The starting design is an 88-residue minibinder set against a cupin domain-containing protein from Pseudomonadota.

Target: MKVAFNAGGRVGIWECQPGGWPVVDRPDTEIAYILSGVADITDSDGIVRTISGGDMLILPPGWSGRWDVKETVRKFYAIY

Starting design: GKRKKMYVFRVLPEPMEKLVKFYEELERRYKGSEKLKKYKERFRILAKHLYKYIIEEGGVDPKDEIDVEEVLESPEFRKDVEEFLRRQ

The predicted pose of the binder on its target:
Amino acid sequence: MKVAFNAGGRVGIWECQPGGWPVVDRPDTEIAYILSGVADITDSDGIVRTISGGDMLILPPGWSGRWDVKETVRKFYAIY
Amino acid sequence: GKRKKMYVFRVLPEPMEKLVKFYEELERRYKGSEKLKKYKERFRILAKHLYKYIIEEGGVDPKDEIDVEEVLESPEFRKDVEEFLRRQ
Repeated sequence: MKVAFNAGGRVGIWECQPGGWPVVDRPDTEIAYILSGVADITDSDGIVRTISGGDMLILPPGWSGRWDVKETVRKFYAIY
Repeated sequence: GKRKKMYVFRVLPEPMEKLVKFYEELERRYKGSEKLKKYKERFRILAKHLYKYIIEEGGVDPKDEIDVEEVLESPEFRKDVEEFLRRQ
């Protein structure tokens, strides 16, 4: 099963090795500041944004898409 | 329904790095405690206010680089941060 949005708490530092997973219909908002690493984030429309250190990512409620981590990502995030 | 979009924007790193270092110290000092849970709740609410300023009030063009320092120094955001940090 994919990582639950509430599994590690609503605020924290998260780290993920390369890999990919889908996101279906987020129940909440995630705001994340990327500390390091590289990932491609794909919207359900197929639009891809590559994120890396210095980027901020917002995934709103209802968002569907996928993560594809290319280089280990560390992020400081809040979910609400 | 309308498909929801992600938002990605570049931020100035220094203000965010200061905030991250502060959080890392709180986590180190208070790991596993109710006090850390309370600080995490404050960060969640501050993130909600940041979302409001960026997405709901400002409308962010995905091509624009956001000056997070300007947001972090805004009177409204600083007041919220200070009030939450003092509420204990």

The binder's first strand pairs with the target's, with backbone hydrogen bonds from binder Y7 and F9 to target I58 and M56. The binder's first helix covers target I13, Y33, L35 and F76, and its second runs past target V11 and Y80. All structures and binding effects here are computed, and none has been measured. Substitutions always refer to the binder, and each step is compared with the working design, the best so far.

## Step 1: R3H

Q: Binder R3, in the opening loop, lies against target D45. What does R3H do?

A: Predicted affinity is essentially unchanged, and R3 stays. Histidine touches target S44 and D45, suggesting that this contact does not need arginine's charge.

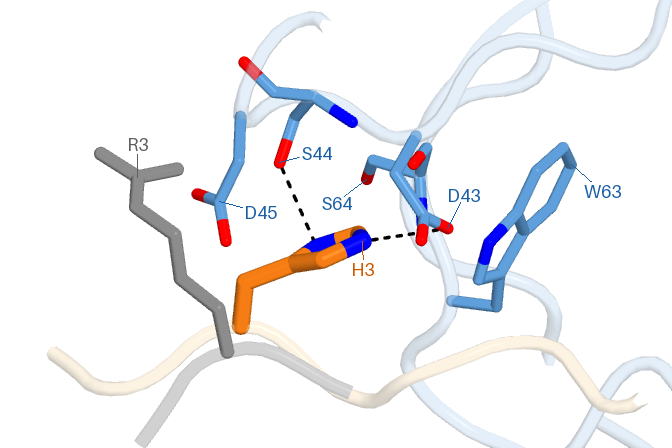
R3H near target S44 and D45, with the old side chain gray, the new one orange and target residues blue. Throughout, dashed lines are the polar contacts of just the one model drawn; some don't hold up in repeat predictions, and the text doesn't count them.

## Step 2: V20G

Q: Binder V20, on the first helix, meets target Y33, L35 and F76. How does V20G fare?

A: Predicted affinity falls sharply. Glycine only grazes target L35 and F76. Removing the side chain probably leaves a hollow in this hydrophobic patch, and glycine may also loosen the helix.

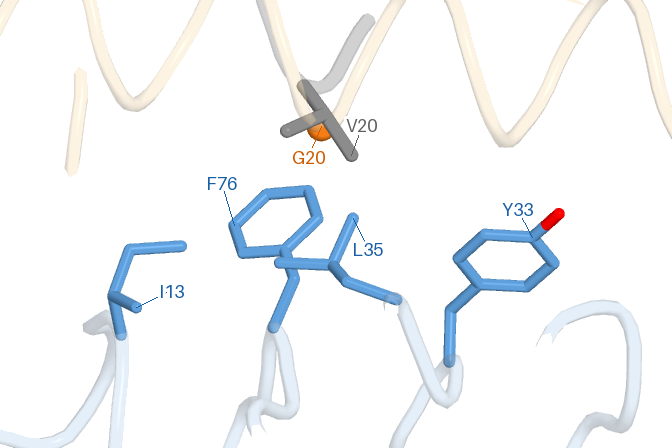
V20G with target I13, Y33, L35 and F76.

## Step 3: V8I

Q: Binder V8, in the paired strand, touches target R49, I51 and D55, and its backbone hydrogen-bonds to R49. What follows from V8I?

A: The substitution is predicted to stabilize the complex and enters the working design. Isoleucine retains those neighbors and reaches target L57, though the hydrogen bond disappears. The binder's opening loop also gains contacts with target S44 and D45. Added nonpolar burial may contribute.

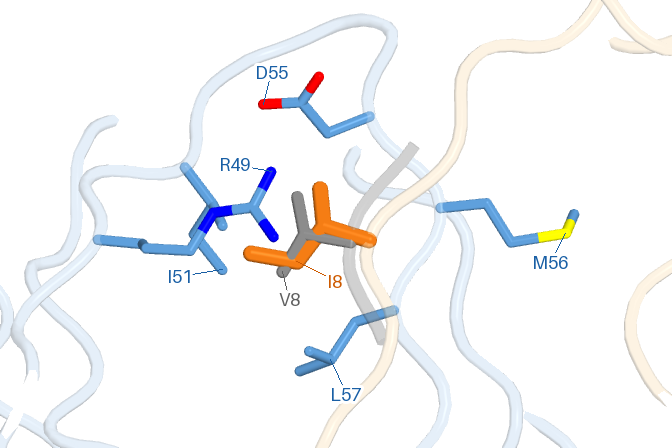
V8I with target R49, I51, D55 and L57.

## Step 4: K5L/E24D

Q: Binder loop residue K5 forms a salt bridge with target D45. Binder E24, on the first helix, forms one with target R74 and touches I13. What happens with K5L/E24D?

A: Predicted affinity falls. Leucine lies against target D43 and D45 without a complementary charge, while the shorter aspartate loses R74 and hardly reaches I13. Either broken salt bridge could be responsible.

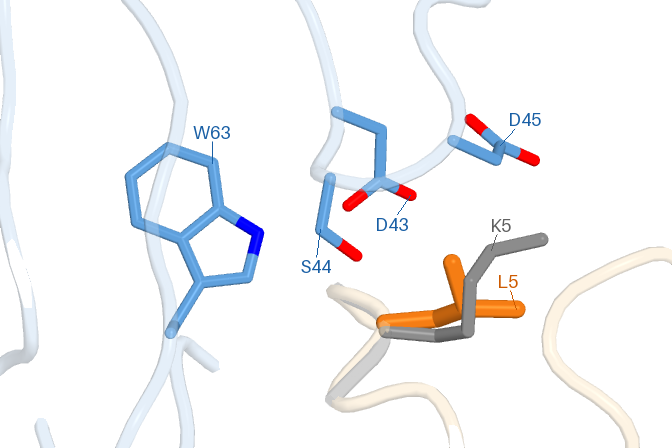
K5L with target D43, S44, D45 and W63.

## Step 5: F43W

Q: Binder F43, on the second helix, rests against target V11 and F76. Does F43W change anything?

A: Predicted affinity holds about level, so F43 remains. Tryptophan has the same partners, while binder M16 loses target M56 and binder V20 loses target Y33. The larger ring seems to fit without offering a net gain.

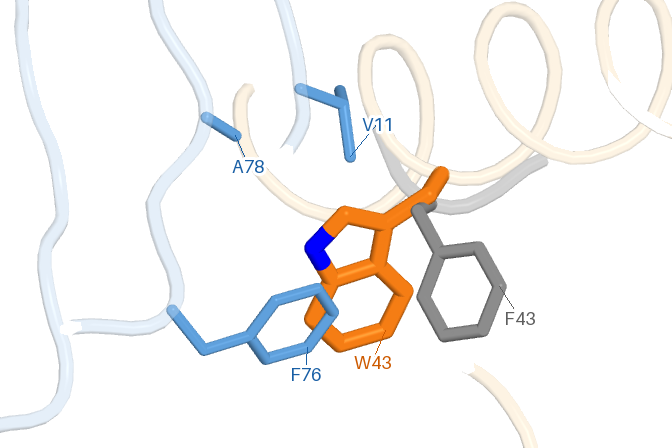
F43W with target V11, F76 and A78.

## Step 6: A47V/K48R

Q: Binder A47 and K48, on the second helix, both contact target Y80. What is the effect of A47V/K48R?

A: The pair is predicted to destabilize the complex greatly. Valine meets target I31 and A78 instead of Y80, and arginine keeps Y80 and adds a hydrogen bond involving the backbone. Binder M16 and V20 lose contacts. Valine's bulk may shift the helices, but the two effects cannot be separated.

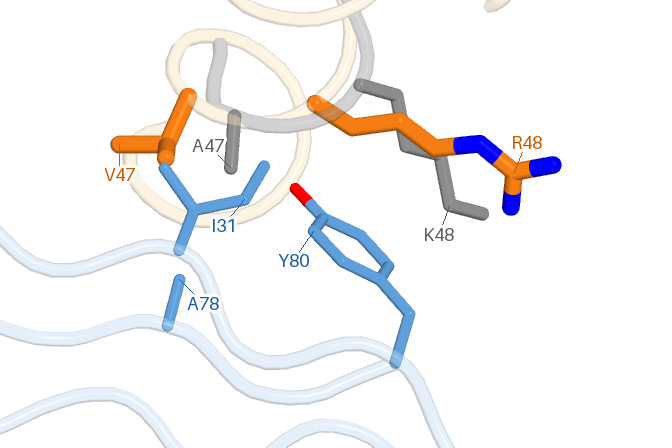
A47V/K48R with target I31, A78 and Y80.

## Step 7: F43L/V60N

Q: Binder F43 contacts target V11 and F76, whereas V60, in a binder loop, has no lasting target contact. How does F43L/V60N compare?

A: Predicted affinity rises, and both substitutions are carried forward. Leucine keeps both partners, and asparagine stays off the interface. Leucine might fit more easily, or asparagine might suit the loop, but the contacts do not explain the gain.

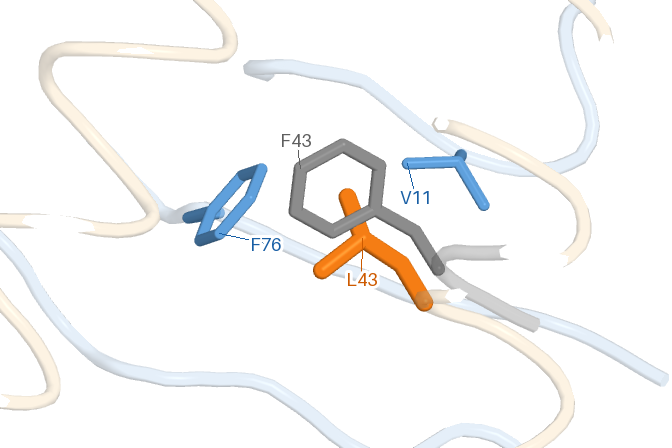
F43L with target V11 and F76.

## Step 8: K40A

Q: Binder K40, on the second helix, lies against target V11. What comes of K40A?

A: Predicted affinity falls. Alanine still touches target V11, so proximity alone seems insufficient. Lysine's length or its amine may matter: in the starting design it hydrogen-bonds to that residue's backbone, although the current working design lacks this bond.

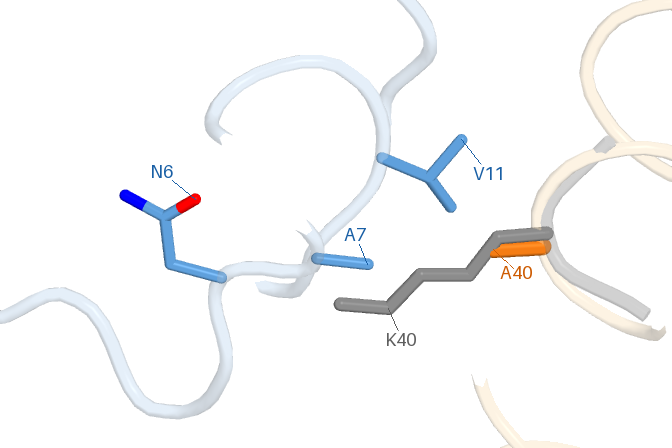
K40A with target N6, A7 and V11.

## Step 9: K4L

Q: Binder K4, in the opening loop, touches target G62 and W63, with a backbone hydrogen bond to target S44. What does K4L do?

A: There is no appreciable change in predicted affinity, and K4 is kept. Leucine preserves the hydrogen bond and the G62 contact but loses W63. A backbone bond needs no particular side chain, which may explain the tolerance.

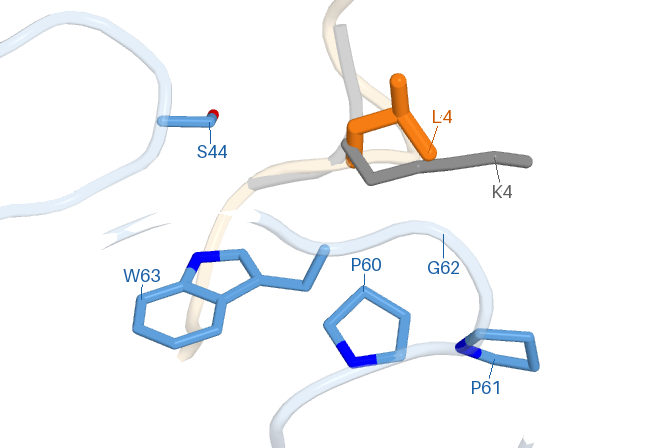
K4L with target S44, G62 and W63.

## Step 10: K48I

Q: Binder K48 lies along target Y80. What happens with K48I?

A: Predicted affinity drops steeply. Isoleucine still touches Y80, but binder A47 loses that contact and binder L43 loses target V11. A side chain branched close to the backbone may seat the helix less well than flexible lysine does.

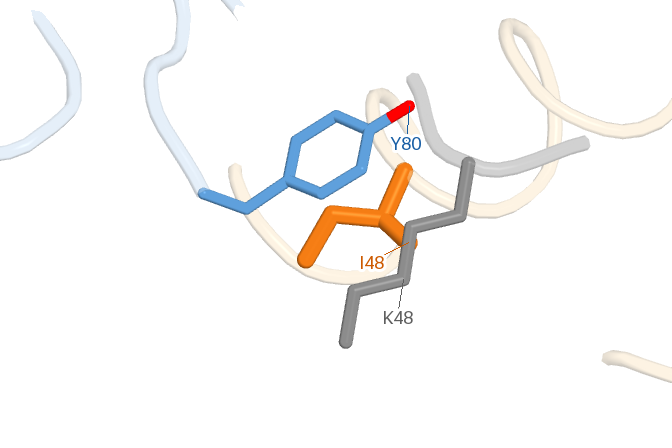
K48I with target Y80.

## Step 11: Y7L

Q: Binder Y7 pairs its backbone with target I58 and leans its ring on the same residue. How does Y7L fare?

A: It is predicted to destabilize the complex. Both the pairing and the side-chain contact survive, so the contacts offer no clear explanation. The broad ring may cover I58 better or support the binder's strand.

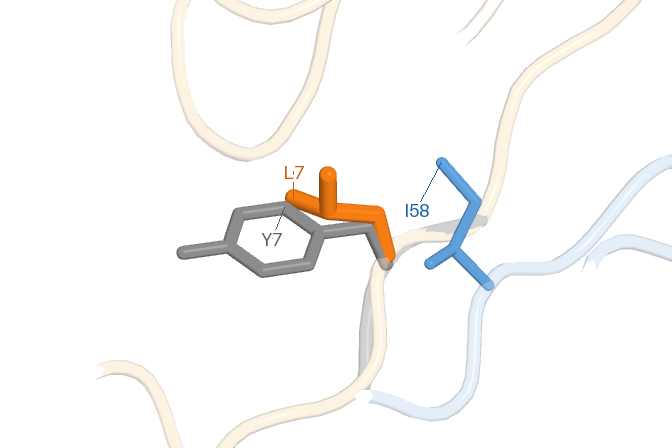
Y7L with target I58.

## Step 12: R44P/L50M

Q: On the second helix, binder R44 touches target V11 and the like-charged target R10, while binder L50 just brushes target I31 and M56. What follows from R44P/L50M?

A: Predicted affinity falls a long way. Proline trades those partners for target Y80, methionine settles against M56, and binder E24 loses its salt bridge to target R74. Proline's tendency to disrupt helices is a likely cause, though neither substitution is tested alone.

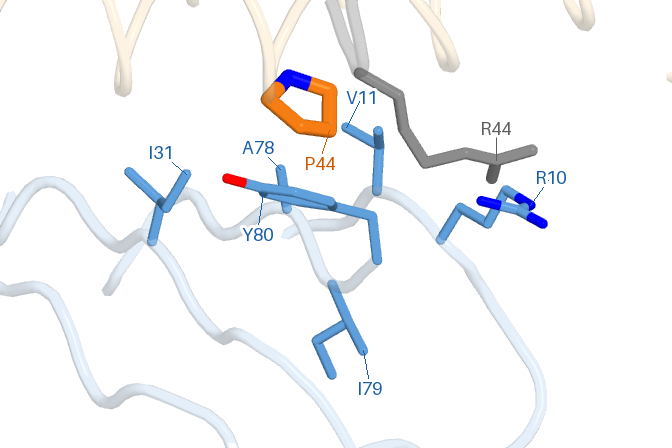
R44P with target R10, V11 and Y80.

## Step 13: I8V

Q: Binder I8 now touches target R49, I51 and D55. What does I8V, restoring the original residue, do?

A: Predicted affinity rises, and valine returns to the working design. It has the same neighbors, while binder M6 gains target T42, binder R44 gains target Y80, and binder V11 forms a backbone hydrogen bond with target G54.

The opposite substitution helped in step 3, before F43L/V60N was present. Isoleucine's contact with target L57 has since disappeared, so the preference may depend on context or reflect variability in the predictions.

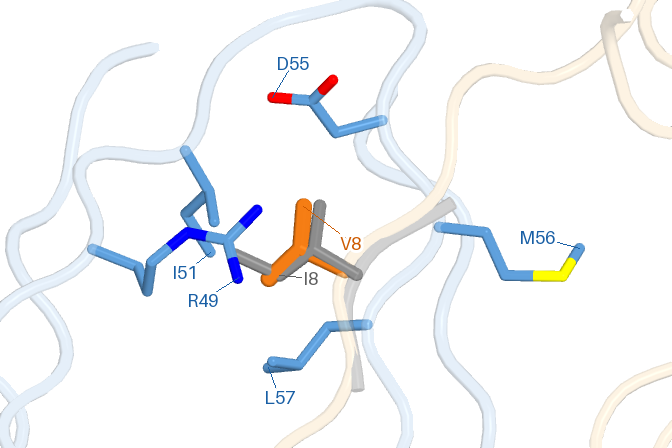
I8V with target R49, I51, D55 and L57.

## Step 14: K40L

Q: In this working design, binder K40 touches target V11 and hydrogen-bonds to its backbone. What is the effect of K40L?

A: The substitution is predicted to destabilize the complex. Leucine keeps the contact but cannot make the side-chain hydrogen bond. Binder L19 and V20 also lose target F76 and Y33, respectively. As with alanine, the missing amine may be the cause.

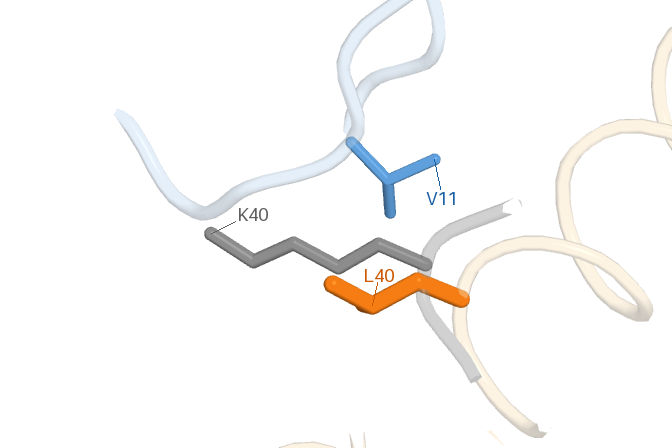
K40L with target V11.

## Step 15: M16Y/I54L

Q: Binder M16, on the first helix, meets target Y33 and F76. Binder I54, on the second, meets target I58. How does M16Y/I54L compare?

A: A large fall in affinity is predicted. Tyrosine keeps Y33 but exchanges F76 for target M56, and leucine makes only faint contact with M56 and I58. Binder V20 also loses Y33. Either new shape could upset the hydrophobic fit.

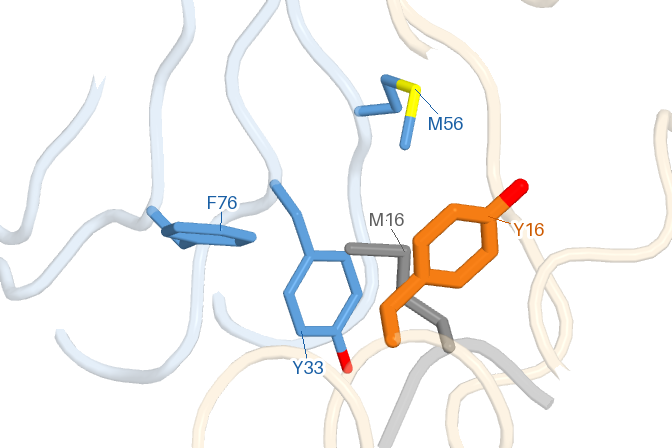
M16Y with target Y33, M56 and F76.

## Step 16: K40E

Q: Binder K40 offers its amine to the backbone of target V11. What happens when K40E reverses the charge?

A: Predicted affinity falls heavily. Glutamate touches target V11 without the hydrogen bond, and binder R44 loses both that residue and its bond to the backbone of target I79. Like alanine and leucine, glutamate lacks a side-chain donor, and a negative charge near backbone oxygens may add a further cost.

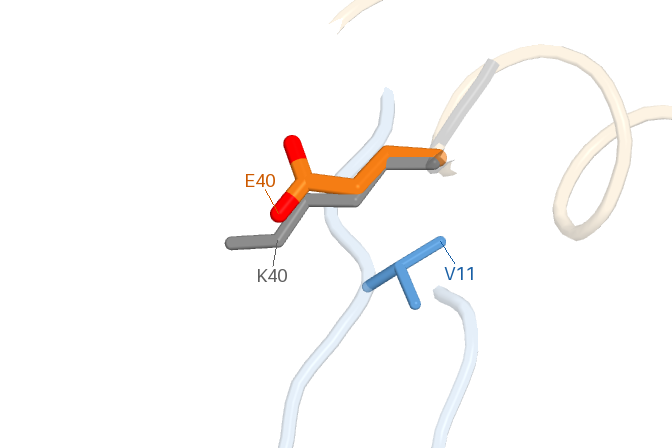
K40E with target V11.

## Step 17: K40L/K79R

Q: Binder K40 is hydrogen-bonded to target V11, while binder K79, on the fourth helix, makes no consistent target contact. What does K40L/K79R do?

A: Predicted affinity falls, as it does for K40L alone. Leucine touches target A7 and V11 but again lacks the hydrogen bond, and arginine stays clear of the target. K40L probably accounts for the loss, with no evident rescue from K79R.

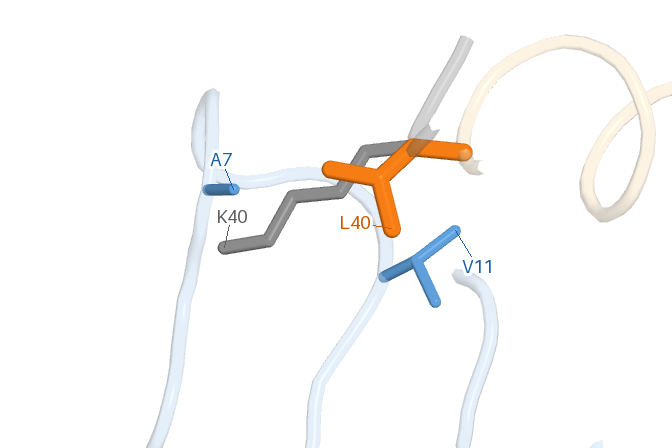
K40L with target A7 and V11.

## What this target wants

The best design is the working design from step 13, which differs from the start only by F43L/V60N. Its predicted affinity is far higher than the start's, and its interface is modelled with confidence.

Final design: GKRKKMYVFRVLPEPMEKLVKFYEELERRYKGSEKLKKYKERLRILAKHLYKYIIEEGGNDPKDEIDVEEVLESPEFRKDVEEFLRRQ

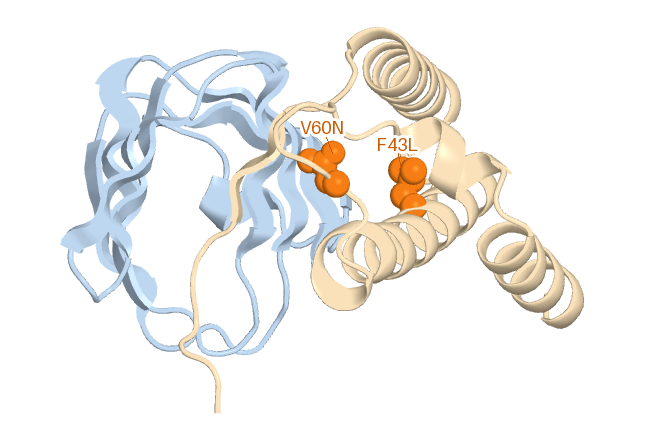
The final complex, with the target pale blue, the binder pale orange and side chains that differ from the start as orange spheres.

The predictions favor a binder strand paired with target M56 and I58, with tyrosine over leucine at binder position 7. Position 8 takes a branched hydrophobic residue, valine in the final context. Target Y33, L35 and F76 call for nonpolar cover, supplied by binder M16, L19 and especially V20. Binder position 43 accepts several hydrophobic side chains, and leucine there is favored together with N60.

Lysine is preferred at binder position 40, by the backbone of target V11, and at 48, beside target Y80. Paired substitutions give more tentative support for keeping binder A47 small, R44 in its helix and E24 within reach of target R74. Binder positions 3 and 4 tolerate the changes tried.

The predictions argue against glycine at binder position 20, isoleucine at 48, and alanine, leucine or especially glutamate at 40. Proline at 44 and the M16Y/I54L pair are also best avoided.